Researcher: The target is Thioesterase domain-containing protein, with this sequence: MSTISDHAAAHSRALLEHAYQRYCGLEMLEQSPGQCTCRLTVNADIDNLSQTLHGGVIYSMLDVTSMLATLPLLGPDEYALTNSFNTLLLSATPRDTEVLFHAKVIRDGRNLMFTQAEAWRVNADGSQTRIASAQLSKFRLKREW

The starting minibinder is: ESEEKREAKKFLKFLFSDDEEVREQAVKEFDPNTLQNALKYFALQFSDEEWDIFDKLVELMLQ

Predicted structure:
Amino acid sequence: MSTISDHAAAHSRALLEHAYQRYCGLEMLEQSPGQCTCRLTVNADIDNLSQTLHGGVIYSMLDVTSMLATLPLLGPDEYALTNSFNTLLLSATPRDTEVLFHAKVIRDGRNLMFTQAEAWRVNADGSQTRIASAQLSKFRLKREW
Amino acid sequence: ESEEKREAKKFLKFLFSDDEEVREQAVKEFDPNTLQNALKYFALQFSDEEWDIFDKLVELMLQ
């Protein structure tokens, strides 16, 4: 049984229900301490002129999924700020395609958290193709007072 | 191999050196861009001890 604290669950809900995540159609499928999987379906609101998933949405949802993997590892008076994001976009994804975002925390340090994230499209034949990868670092910070 | 990757590798060799003077020089000459490049190219290869050293460097940076 996964033990997600009340404060982590509340913060995760707030993040997922924020207007940008709702606009992009992001849904969380699984969350445990240090891991998260999300999904969306490419539609006309989040594609580009070539009718493929906008690269900026991929960047954003990799970051969001990485934070959702991170939140259960934070104490109630802590927060994390992404300070480094490195990504490769590997393949285009057409409209009406499901995309999965996977993130895992590789290092859960007192000051530095490091995550790895990937995006995968689900092809019509059921196979999956990796469309992006990312490495992120985040500063673990404590609220004063 | 790019110049920024070579510089990041050199920084890490100094930061993880057994020689205290070499380690102190790496900390003194610390450059945030080199830290970012070290994470970009080498973070997945760090041992637990190397991560702890790196975490300590971040602590100094945030002061």

Modeller: All structures and binding effects here are predictions, not measurements.

Researcher: With the starting binder as the reference, what does W51E+D55V do?

Modeller: It is predicted to weaken binding. Binder helix 4 trades a large aromatic for an acid, and an acid for a branched hydrophobic residue. Neither version is placed reliably on the target, so contacts cannot explain the loss.

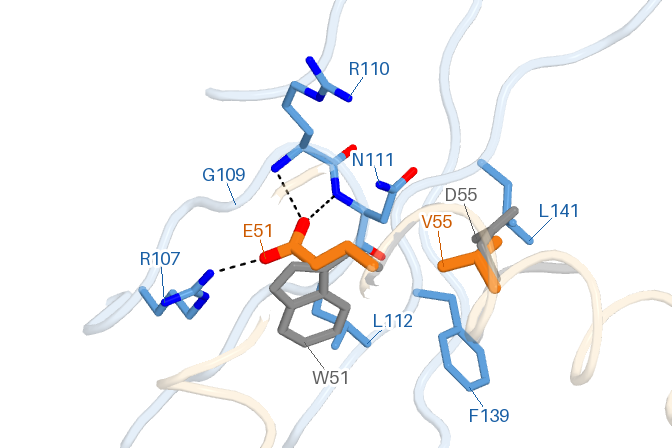
W51E+D55V, with the old binder overlaid on the new pose, shows old side chains in gray, new ones in orange and target residues, including R107, N111 and L112, in blue. Dashes in these pictures mark polar contacts in a single prediction; a bond that most other predictions lack is treated as absent in the text.

Researcher: And W51Q+D55T, at the same positions?

Modeller: That also comes out behind in the prediction. Both replacements are polar and uncharged, and the pose remains uncertain. The two designs suggest that the ring, the acid or both are useful.

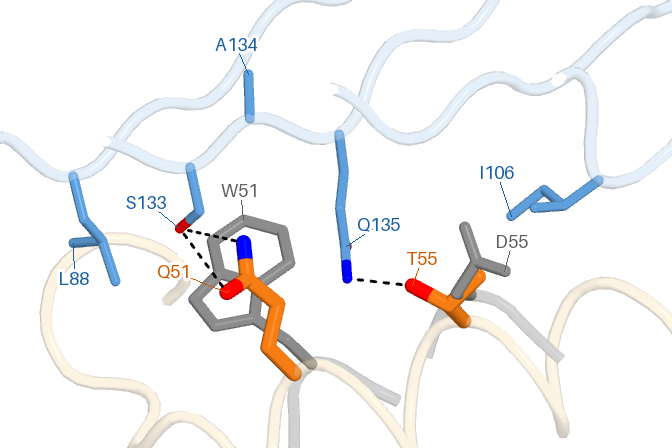
W51Q+D55T near target L88, I106 and Q135, with the old binder overlaid on the new pose.

Researcher: What about E29M+K40R?

Modeller: It is predicted to be neutral, so the reference stays. Helix 2 loses an acid, while helix 3 keeps its positive charge. There is no dependable pose to interpret.

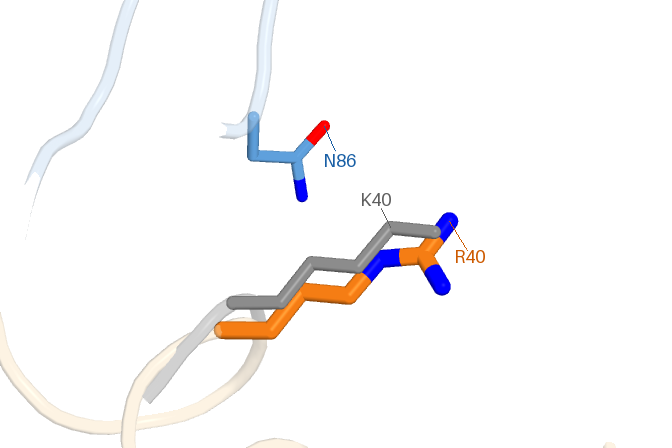
K40R beside target N86.

Researcher: How does L39P+K40R fare?

Modeller: It gives a predicted loss, again without a settled pose. Since K40R was part of a neutral pair, suspicion falls on proline, which lacks a backbone amide hydrogen and may disrupt helix 3.

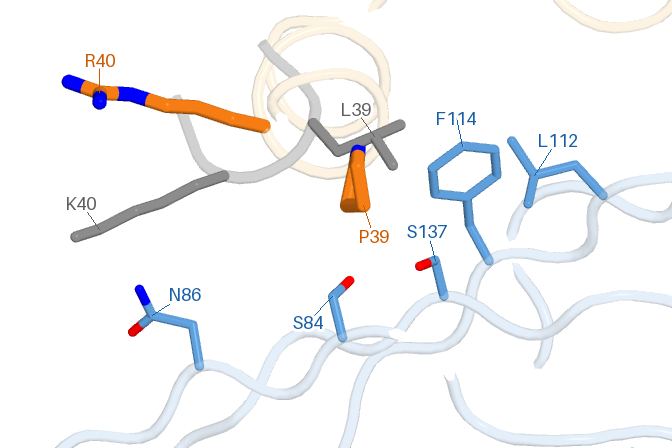
L39P+K40R near target N86, L112 and F114.

Researcher: What happens with W51D+L62F?

Modeller: The pair is predicted to be deleterious. Helix 4 swaps tryptophan for a short acid and gains a ring near its end. No contacts are trustworthy, but every design lacking W51 so far has fallen behind.

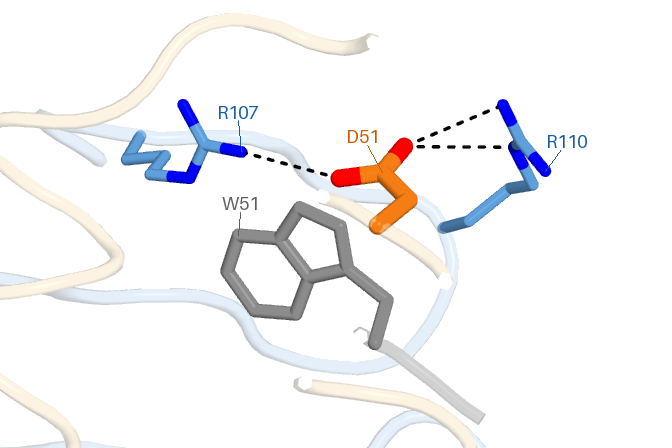
W51D near target R107 and R110, with the old binder overlaid on the new pose.

Researcher: And K40R+D52E?

Modeller: Predicted binding is about unchanged, and neither edit is kept. Both lengthen a side chain while preserving its charge, which may be why they are tolerated. The placement is still unresolved.

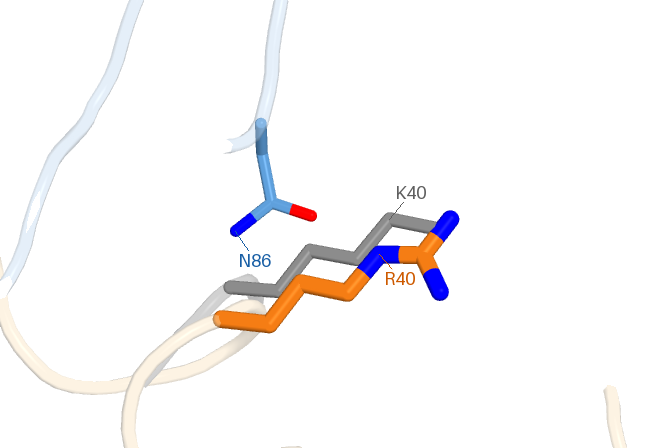
K40R next to target N86.

Researcher: What does V58L+E59Y do?

Modeller: That design is expected to be a weaker binder. It enlarges a hydrophobic residue in helix 4 and turns the neighbouring acid into an aromatic. Without a reliable pose, the cause stays open.

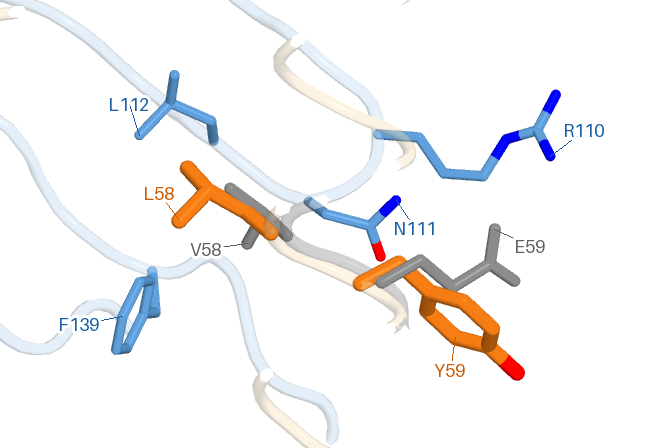
V58L+E59Y near target R110, N111, L112 and F139.

Researcher: How about K40S+L62V?

Modeller: It comes out behind in the prediction. Side chains shrink in helices 3 and 4, and a positive charge goes. Lost packing surface is plausible, but the complex is too uncertain to show it.

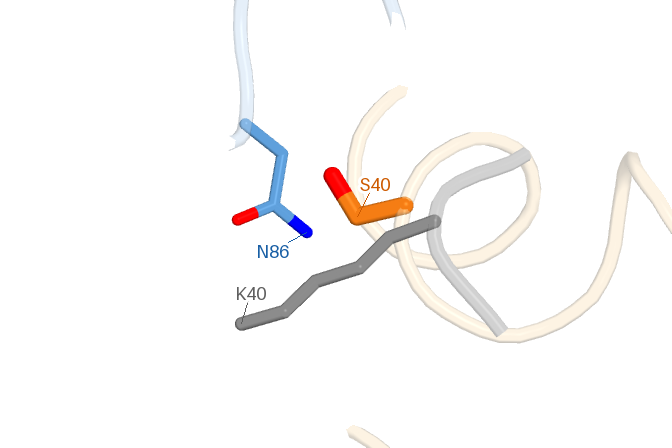
K40S beside target N86.

Researcher: What comes of Q36N+F54M?

Modeller: It brings a large predicted gain and becomes the reference. The binder now has a well-defined pose against the target's strands. Its N36, in helix 3, hydrogen bonds to target N83, while M54, in helix 4, only grazes target L112. The shorter amide may suit that polar patch, or flexible methionine may let the helices settle better than a rigid ring does. The two contributions cannot be separated.

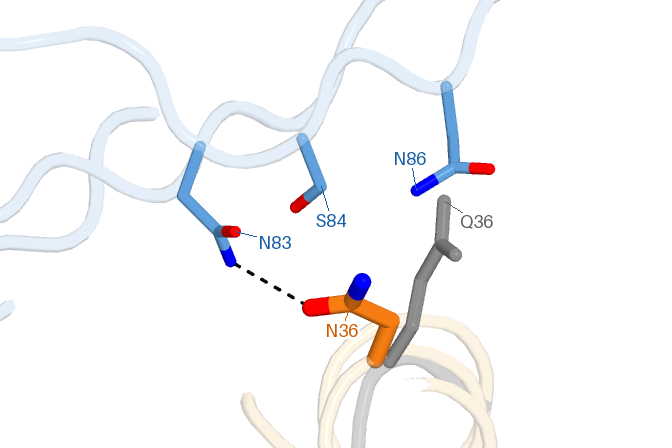
Q36N near target N83, S84 and N86.

Researcher: From that reference, what does N36Q+A43G do?

Modeller: It is predicted to weaken binding. Binder Q36 still hydrogen bonds to target N83 and adds a bond to its backbone, but G43 loses most of alanine's packing against target F114. New packing of binder L39 on target S137, and binder L44 on target F114 and Q135, does not compensate. Glycine may cost both a useful methyl group and helix stability, though the longer amide could also contribute.

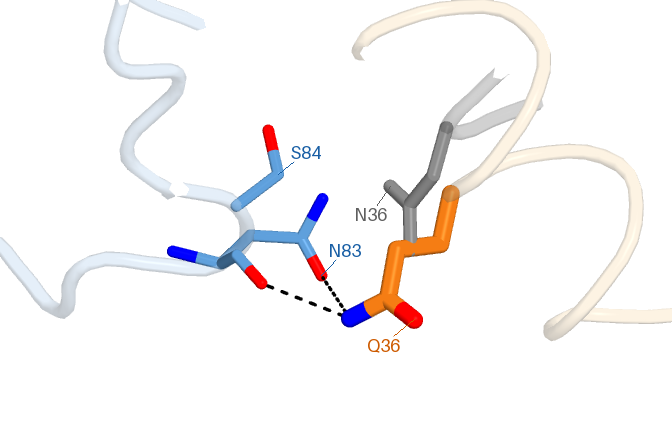
N36Q near target N83 and S84.

Researcher: And W51E+V58I?

Modeller: The predicted loss is large. In the reference, binder W51 lies against target R107, L112 and F114, and binder V58 against target N111, L112 and F139. After the edits, the binder has no reliable placement. Glutamate could pair with arginine, but probably cannot replace a broad ring covering hydrophobic side chains. Isoleucine's extra bulk may matter too.

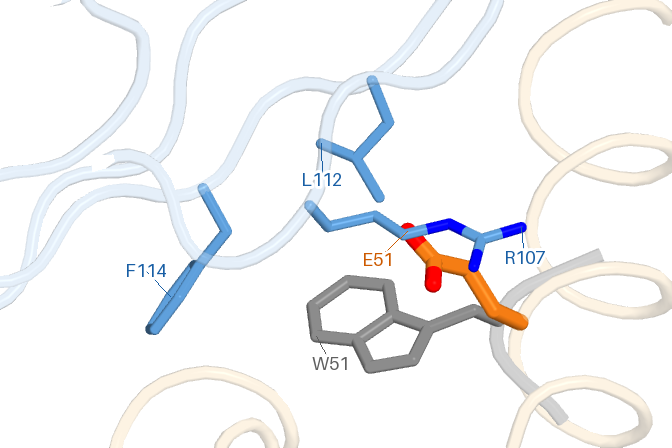
W51E near target R107, L112 and F114, with the variant overlaid on the earlier pose.

Researcher: What about L39Q+L44G?

Modeller: It falls far behind in the prediction. Binder L39 rests on target L112 and F114; glutamine keeps only the F114 packing and hydrogen bonds to target S137. Binder L44 brushes target I106, F114, Q116 and Q135, whereas glycine makes no lasting contact. Binder N36 switches its hydrogen bonding from target N83 to S84 and N86, and the binder's K40 backbone bonds to target Q135. These polar contacts seem a poor exchange for hydrophobic cover, and glycine may also loosen helix 3.

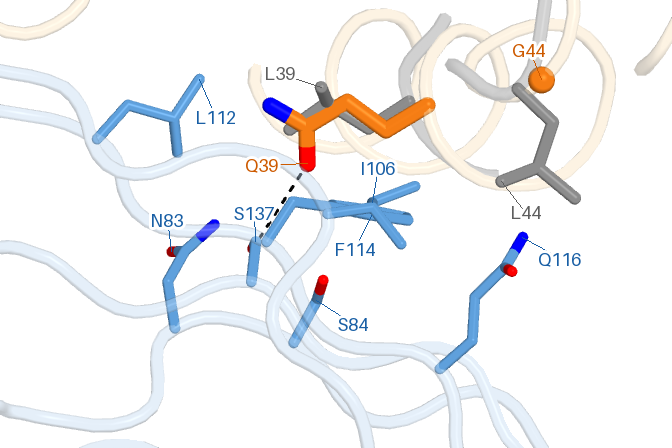
L39Q+L44G near target L112, F114, Q116 and S137.

Researcher: How does L39A+L44D compare with the reference?

Modeller: It too is predicted to be strongly deleterious. Binder A39 reaches target F114 but not L112, and D44 holds no steady contact. Binder N36 gains packing and a hydrogen bond with target S84, and binder L62 meets target L141, yet these are not enough. Both designs suggest that helix 3 needs hydrophobic bulk, without showing which leucine matters more.

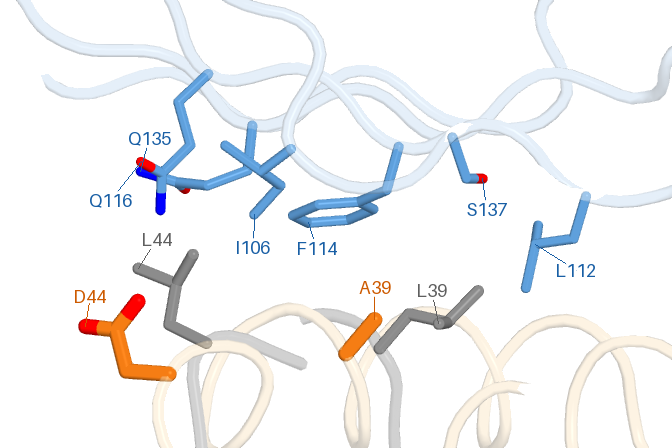
L39A+L44D near target I106, L112, F114 and Q116.

Researcher: What happens with N36I+K40I?

Modeller: That design is expected to be a much weaker binder. In the reference, binder N36 bonds to target N83 and binder K40 leans on target N86; with the isoleucines, the pose becomes uncertain. Their branched, nonpolar side chains cannot hydrogen bond and probably suit this asparagine patch poorly.

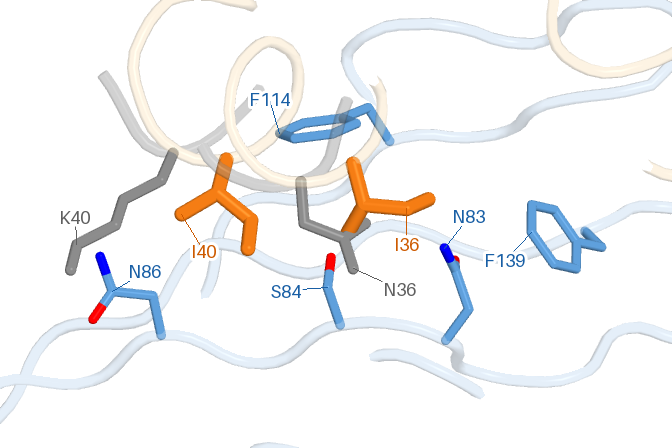
N36I+K40I near target N83, S84 and N86.

Researcher: And E29N+P32L?

Modeller: It is predicted to be beneficial, and both edits join the reference. Binder position 29 has no persistent target contact before or after. Neither does P32, but L32 lightly touches target N83 and F139. Leucine may extend the hydrophobic face or change how helix 3 begins. Such faint contact explains little, and E29N may share the credit.

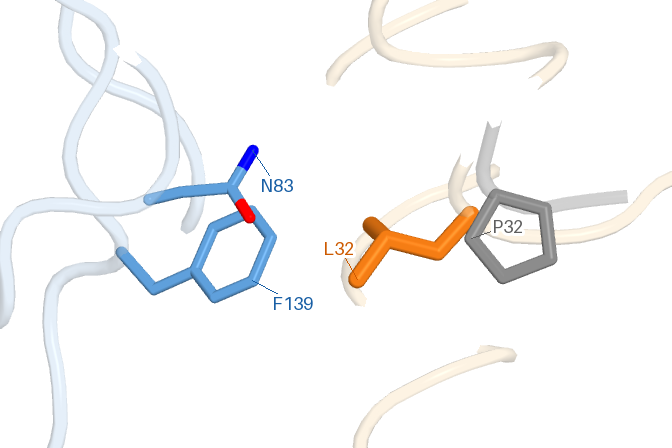
P32L near target N83 and F139.

Researcher: On that background, what does D48W+W51D do?

Modeller: It is predicted to weaken binding sharply. The edits remove binder D48's salt bridge to target R107 and binder W51's packing on target R107, L112 and F114, and no dependable pose remains. Helix 4 keeps the same composition, so the placement of acid and ring appears to be what counts.

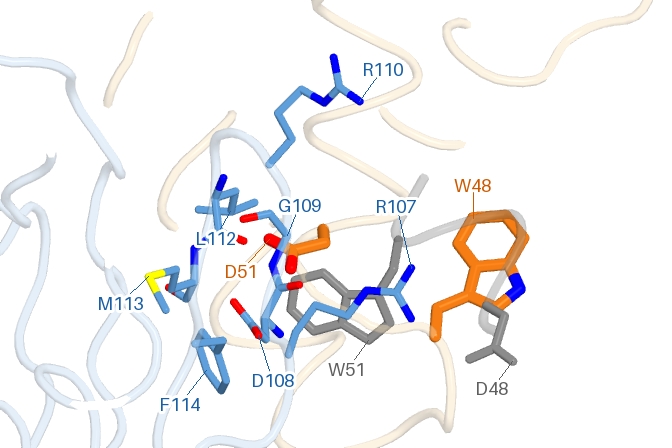
D48W+W51D near target R107, L112 and F114, with the variant overlaid on the earlier pose.

Researcher: How about L44F+M61S?

Modeller: It gives a large predicted loss. Binder L44 sits against target Q116, and phenylalanine adds target F114 and Q135. Binder L32 also settles onto target F139. However, binder M61 packs against that same ring, and the small, polar serine loses the contact. That may outweigh the added packing, although a poor fit of F44 cannot be excluded.

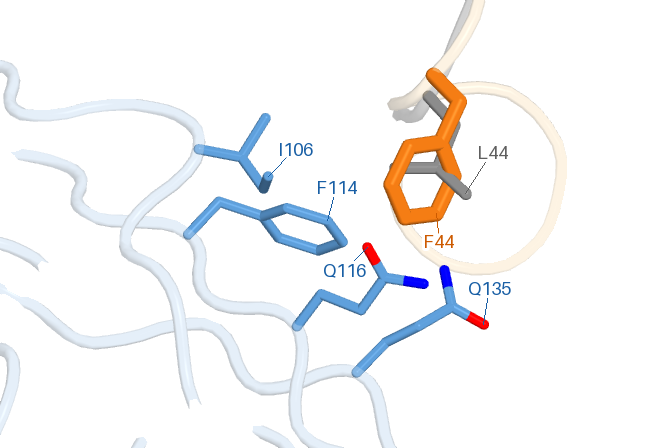
L44F near target I106, F114, Q116 and Q135.

Researcher: What comes of L44D+D55R?

Modeller: It comes out far behind in the prediction. Binder D55 nestles against the target loop of G109, R110 and N111, hydrogen bonding to the backbone of R110, N111 and L112 and to the N111 side chain. A short carboxylate is well suited to accepting bonds from backbone amides, a role long, positive arginine probably cannot fill. L44D also removes the leucine resting on target Q116. The pose is no longer reliable, and either edit could be responsible.

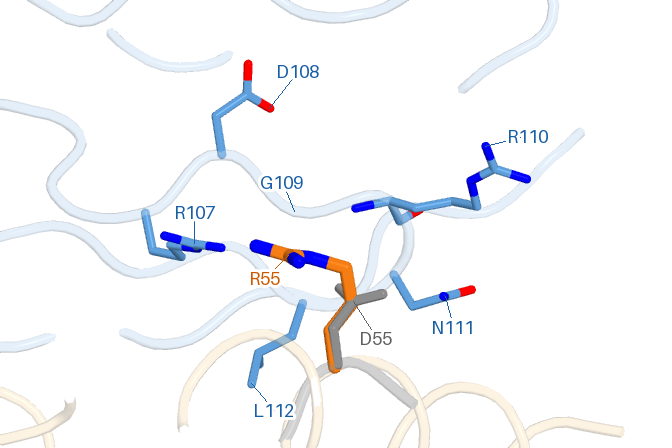
D55R near target G109, R110, N111 and L112, with the variant overlaid on the earlier pose.

Researcher: Which design is best overall?

Modeller: The one carrying E29N+P32L+Q36N+F54M, which has a confidently modelled interface and is predicted to bind far better than the start. Its sequence is: ESEEKREAKKFLKFLFSDDEEVREQAVKNFDLNTLNNALKYFALQFSDEEWDIMDKLVELMLQ

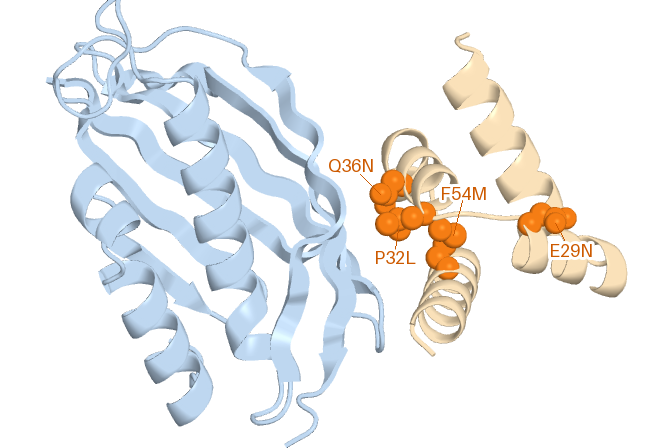
The whole final complex, with the target pale blue, the binder pale orange and side chains that differ from the start as orange spheres.

Researcher: What does this target want from a binder?

Modeller: The predictions favor a hydrophobic face on helices 3 and 4. Binder L39, A43 and the large aromatic W51 cover the target's L112 and F114 patch, with binder L44 alongside on target Q116. Binder L35, V58, M61 and L62 gather around target F139.

Around that face, they favor matched polar groups: a short amide at binder 36 for target N83, a long basic side chain at 40 beside target N86, acids at 48 and 52 for salt bridges with target R107, and aspartate at 55 for the target loop. Binder N29, L32 and M54 accompany predicted gains despite little or no contact.

They disfavor replacing binder W51 or D55, putting small or polar residues at 39, 44 or 61, making 36 and 40 hydrophobic, and placing glycine or proline within helix 3. Extra contacts alone do not ensure a predicted gain, and because the edits come in pairs, each single-position preference remains an inference.